User: The target is a thiol:disulfide oxidoreductase related to ResA, from Brachybacterium.

Target sequence: MEIPPEVRAAPLEVRGTTYSGDDFDSAALRGAPLVINVWYASCPPCRVEAPALKAVHADYGPPGVEFVGVNTRDKAGPAAAFEETFGITYPSIPDPDGAVIASMDGSVSPNAVPTTLILDAEGRVAARITNAADQSTLESLLDAVLEEGA

Starting nanobody: QVQLVESGGGLVQAGGSLRLACIASGRLPPRDTVAWFRQAPGKEREFVAAIQWYGGITYYGESVKGRFTISRDNAKNTVYLQMNRLKPEDTAVYFCAAMKSMSRPVDIEENFDFWGQGTQVTVSS

Reply: Every structure and binding change discussed here is a computed prediction, unconfirmed by measurement.

User: Numbering each chain sequentially, the first nanobody mutant has R to E at position 27, I to T at 57, Y to I at 59 and S to N at 103. Is its predicted affinity enhanced over the starting design's?

Reply: No, greatly diminished, so the start remains the incumbent. Binder R27 forms a salt bridge with target E147, and binder S103 hydrogen-bonds to the backbone of target D59, Y60 and G61. Binder I57 and Y59 only graze target P63. The mutant has no reliable pose. Charge repulsion at 27 is plausible, but no replacement is tested alone.

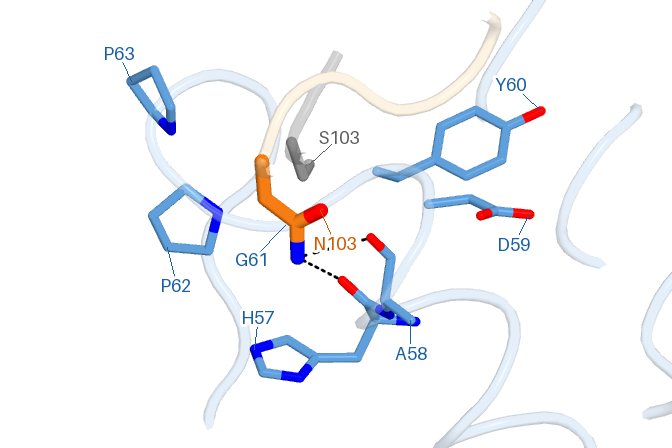
S to N at binder position 103, with the old side chain gray, the new one orange and target residues, including D59, Y60 and G61, blue. Dashes in these pictures mark polar contacts in a single prediction; a bond that most other predictions lack is treated as absent in the text.

User: What is the net effect on binding of F to Y at position 112?

Reply: Essentially none is predicted, and the incumbent stays. With or without the hydroxyl, this CDR3 ring makes no lasting contact with the target.

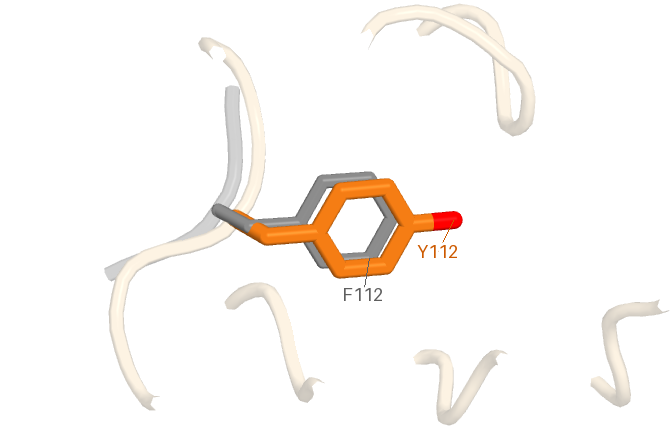
F to Y at binder position 112, with no target residue near enough to draw.

User: Does S to Y at position 103 improve binding, or is it a liability?

Reply: It's a severe predicted liability. The binder's serine nestles against target D59 and G61 while bonding to the backbone there. With tyrosine, no convincing complex emerges, probably because the bulky ring cannot place its hydroxyl in that space.

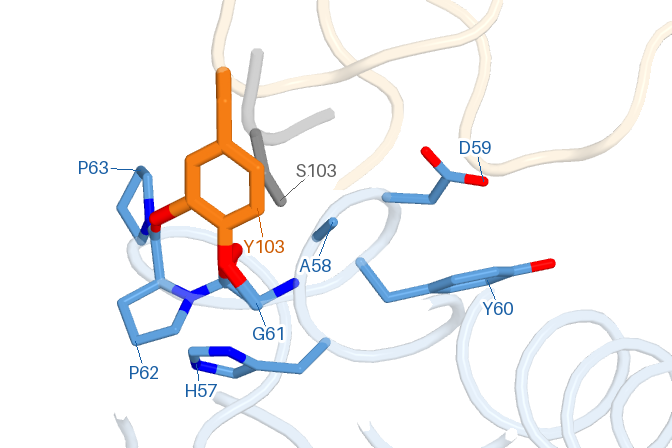
S to Y at binder position 103, beside target D59, Y60 and G61.

User: In which direction do Y to R at position 54, S to L at 101 and M to G at 102 push binding?

Reply: Sharply downward, in the prediction. In the incumbent, Y54 rests on target A150, while S101 and M102 hydrogen-bond to the backbone of target D59. Binder M102 also lies against target Y60, G64 and L146. The mutant cannot be placed with confidence. Leucine lacks serine's hydroxyl and glycine lacks methionine's hydrophobic bulk, though any of the replacements could be responsible.

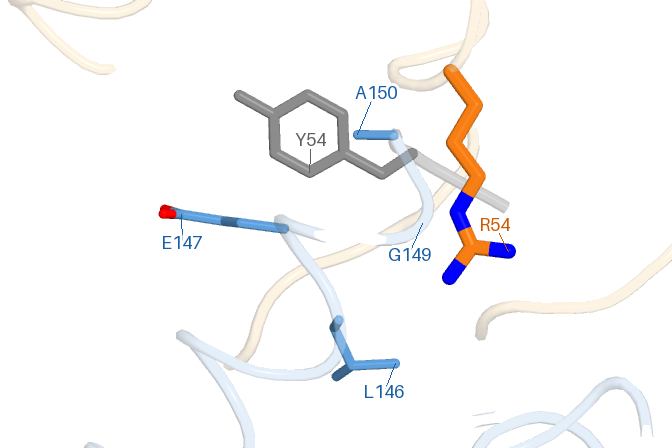
Y to R at binder position 54, near target L146 and A150.

User: What consequence do L to I at position 28, P to K at both 29 and 30, and R to A at 104 have for binding?

Reply: Predicted binding becomes much stronger, making this mutant the incumbent. Binder P30 lies against target D143 and L146, whereas K30 contacts target L146, E147 and A150, bonds through its backbone to E147, and hydrogen-bonds to the backbone of G149. Binder K29 brushes target E147, and position 28 stays unengaged.

Binder A104 gives up the salt bridge to target D59, which binder R31 takes over, leaving target E139. Removing the prolines may let CDR1 fit the target's C-terminal end, but the credit belongs to the whole set.

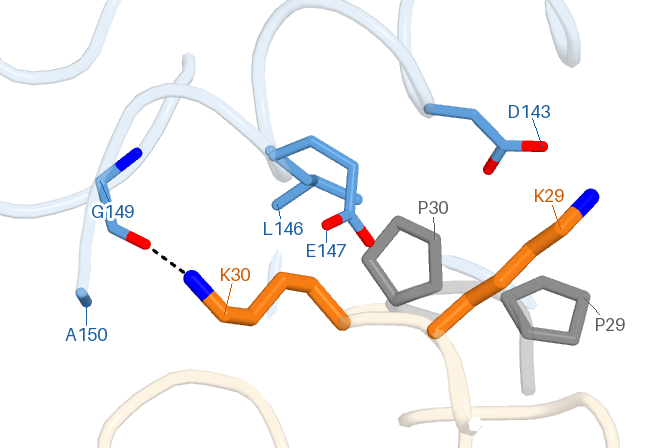
P to K at binder positions 29 and 30, near target L146, E147 and G149.

User: Does the mutant with K to R at position 30, Y to Q at 54 and G to T at 55 show enhanced affinity over this incumbent?

Reply: No, predicted affinity is greatly diminished, with no dependable pose. Binder Y54 now lies against target A32, P33, L146 and A150 and bonds to the backbone of target G31, while binder G55 shares a backbone hydrogen bond with target A150. These contacts and those of K30 are all put at risk together, so the cause is unresolved.

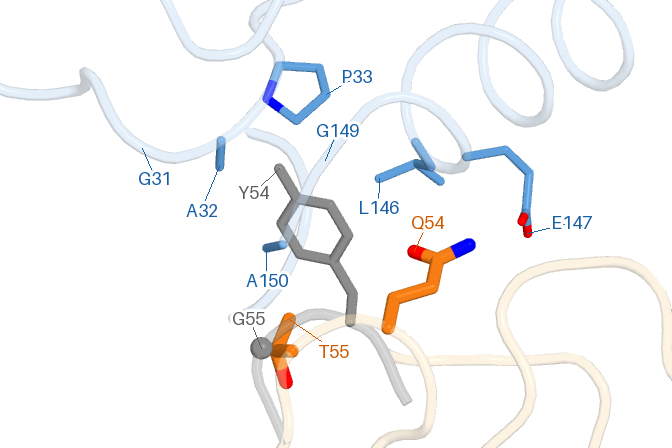
Y to Q at binder position 54 and G to T at 55, overlaid on the incumbent's pose near target A32, P33 and A150.

User: What is the net effect of G to A at position 55 alone?

Reply: A large net loss in predicted binding. Glycine's backbone bonds to target A150, while the alanine mutant finds no clear placement. This particular arrangement may not accommodate a methyl group, though that need not exclude every side chain.

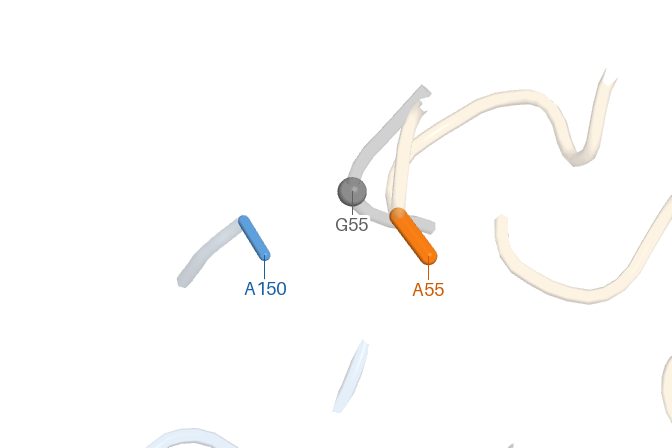
G to A at binder position 55, overlaid on the incumbent's pose beside target A150.

User: Does Y to D at position 54 improve binding, or is it a liability?

Reply: It's a major predicted liability, leaving the pose uncertain. Tyrosine covers the largely nonpolar patch of target A32, P33, L146 and A150. Short, charged aspartate probably cannot cover it and would be costly to bury.

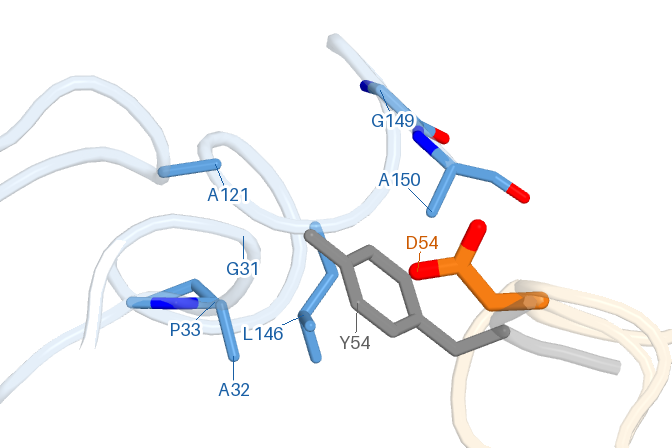
Y to D at binder position 54, overlaid on the incumbent's pose near target A32, P33 and L146.

User: In which direction does V to R at position 106 push binding?

Reply: Steeply downward, as modelled. The binder's valine has no steady partner on the target, and the mutant has no trustworthy pose, so contacts don't explain the drop.

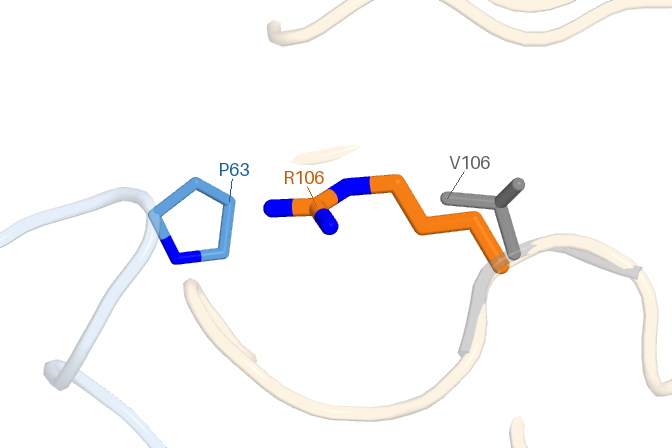
V to R at binder position 106, overlaid on the incumbent's pose near target P63.

User: What consequence do R to K at position 31, Q to K at 52, W to L at 53 and S to D at 103 have?

Reply: Predicted binding becomes much weaker, without a settled pose. Binder R31 pairs with target D59 and both touches and hydrogen-bonds to target Y60, while binder Q52 and W53 are peripheral. Lysine may not reproduce arginine's network, and aspartate may be repelled by backbone carbonyls, but neither effect is isolated.

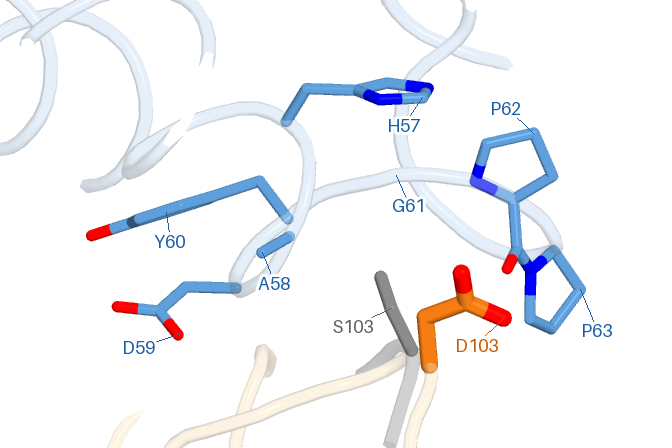
S to D at binder position 103, beside target D59, Y60 and G61.

User: Does G to R at position 55 enhance affinity over the incumbent?

Reply: Yes, predicted affinity is enhanced, and this becomes the incumbent. Arginine loses glycine's bond to target A150 and only skims target A32 and P63. Binder Y54 gains packing against target G149, as does binder I57 against target P63. Hydrogen bonds from binder Y54 to target G31 and binder S103 to target Y60 disappear. Since alanine fares badly here, the gain may reflect a resettled loop that arginine specifically supports.

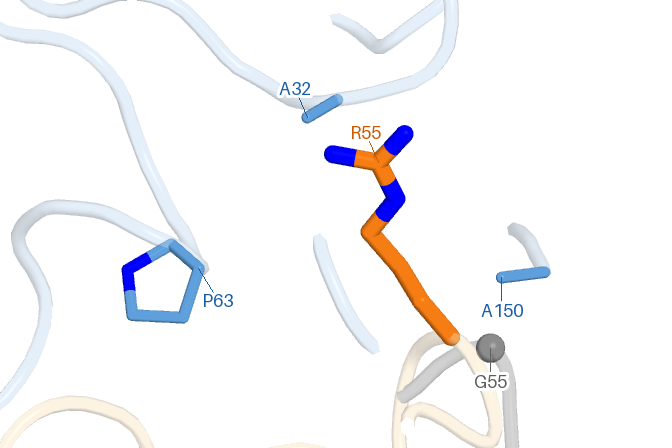
G to R at binder position 55, near target A32, P63 and A150.

User: What is the net effect of K to R at position 29, R to H at both 31 and 55, and K to E at 100?

Reply: A large net loss in predicted binding, with no credible pose. Mostly neutral histidine would probably lose binder R31's salt bridge to target D59, and glutamate brings negative charge where binder K100 grazes that same aspartate. Binder K29 and R55 make only light contacts, but their replacements may also contribute.

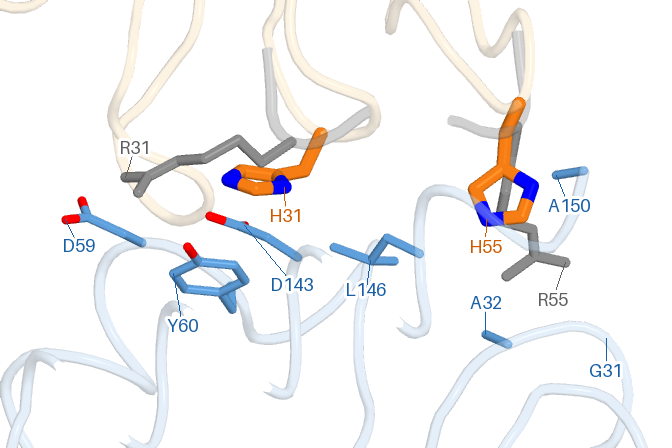
R to H at binder positions 31 and 55, overlaid on the incumbent's pose near target A32, D59 and Y60.

User: With R55 in place, does V to R at position 106 improve binding, or is it a liability?

Reply: It's again a serious predicted liability. Neither side chain steadily engages the target, yet binder K30 loses hydrogen bonds to the backbone of target G149 and A150, and binder Y54 loses contact with G149. That suggests an indirect effect on how the loops sit.

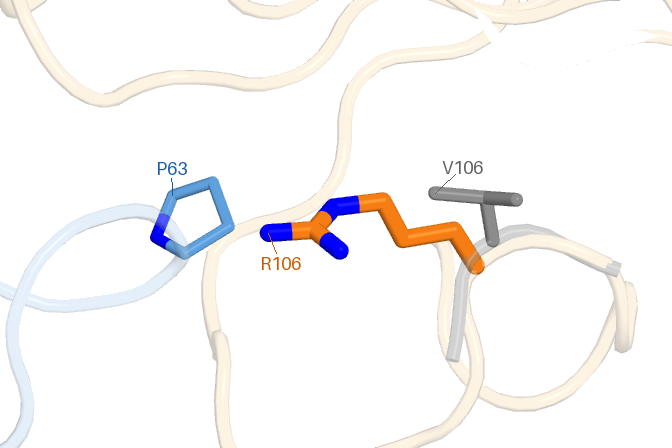
V to R at binder position 106 near target P63, with the incumbent overlaid on the mutant's pose.

User: In which direction does D to P at position 113 push binding?

Reply: Nowhere much; predicted binding stays put, as does the incumbent. Neither residue holds a target contact, and CDR3 seems to tolerate proline's rigidity here.

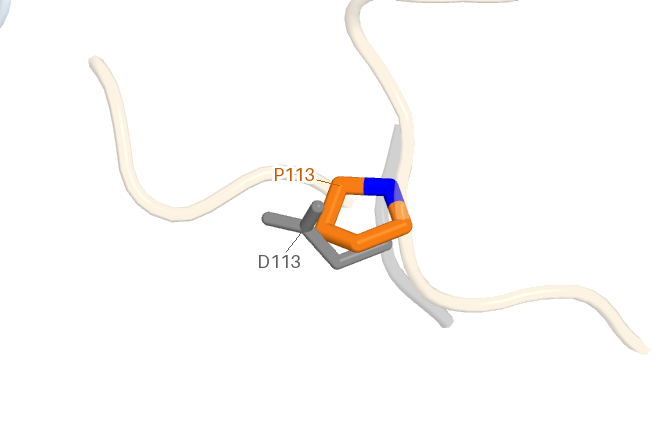
D to P at binder position 113, with no target residue near enough to draw.

User: What consequence do D to Y at position 32, I to T at 108 and E to D at 109 have?

Reply: Predicted binding becomes stronger, and all three enter the incumbent. None of these positions steadily touches the target before or after, and binder S103 even loses its packing against target D59. The contacts leave this gain unexplained.

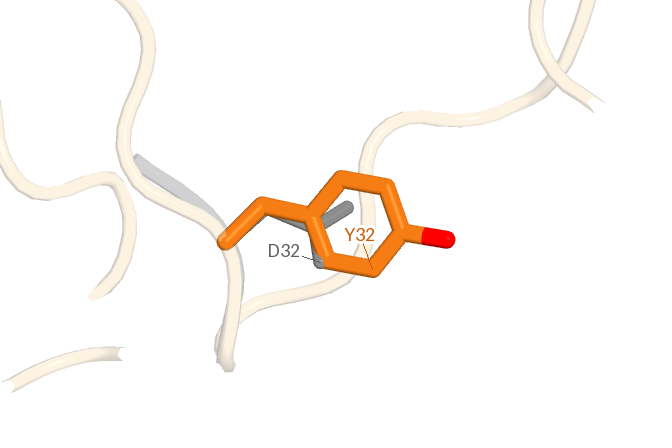
D to Y at binder position 32, with no target residue near enough to draw.

User: Does the mutant with I to L at position 28, K to M at 30 and R to G at 55 show enhanced affinity?

Reply: No, predicted affinity is greatly diminished. Binder M30 still lies against target L146 and E147 but lacks lysine's hydrogen bonds to E147 and the backbone of G149 and A150. Glycine loses the bond that binder R55 now makes to the backbone of target P63, and binder Y54 slips off target A32 and A150.

Binder L28 brushes target E147, and salt bridges appear from binder K29 to target D143 and binder R31 to target E139. These apparently don't compensate.

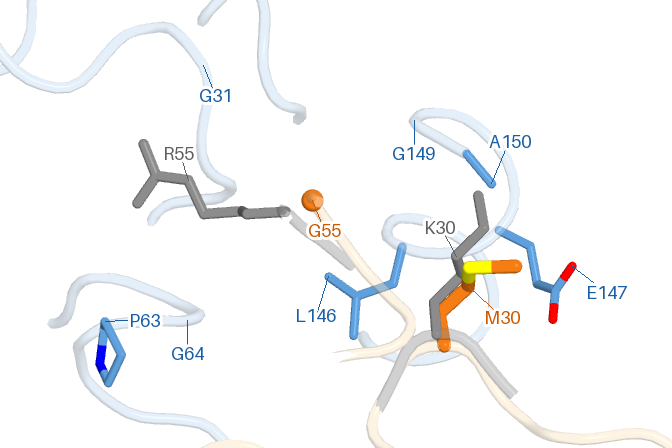
K to M at binder position 30 and R to G at 55, near target P63, E147, G149 and A150.

User: Which design is best overall, and what does this target want?

Reply: The best, predicted to bind far better than the start, is: QVQLVESGGGLVQAGGSLRLACIASGRIKKRYTVAWFRQAPGKEREFVAAIQWYRGITYYGESVKGRFTISRDNAKNTVYLQMNRLKPEDTAVYFCAAMKSMSAPVDTDENFDFWGQGTQVTVSS

It carries forward I28, K29, K30, Y32, R55, A104, T108 and D109.

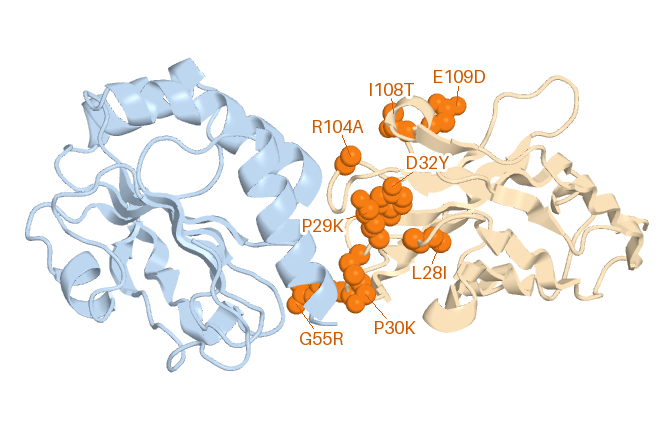
The final complex, with the target pale blue, the binder pale orange and side chains that differ from the start as orange spheres.

The predictions favor positive, hydrogen-bonding side chains in the binder's CDR1: R27 for target E147, K30 for the target's C-terminal backbone, and R31 for target D59 and Y60. In CDR2 they favor aromatic Y54 on the nonpolar patch around target P33 and L146, with R55 and I57 beside target P63. In CDR3 they favor hydrophobic M102 against target Y60 and L146, flanked by small S101 and S103 bonding to the target's backbone. Of these positions, only 54, 55 and 103 are tested singly.

They disfavor aspartate at binder position 54, alanine at 55, tyrosine at 103 and arginine at 106. Less certainly, they argue against removing positive charge at 27, 30 or 31.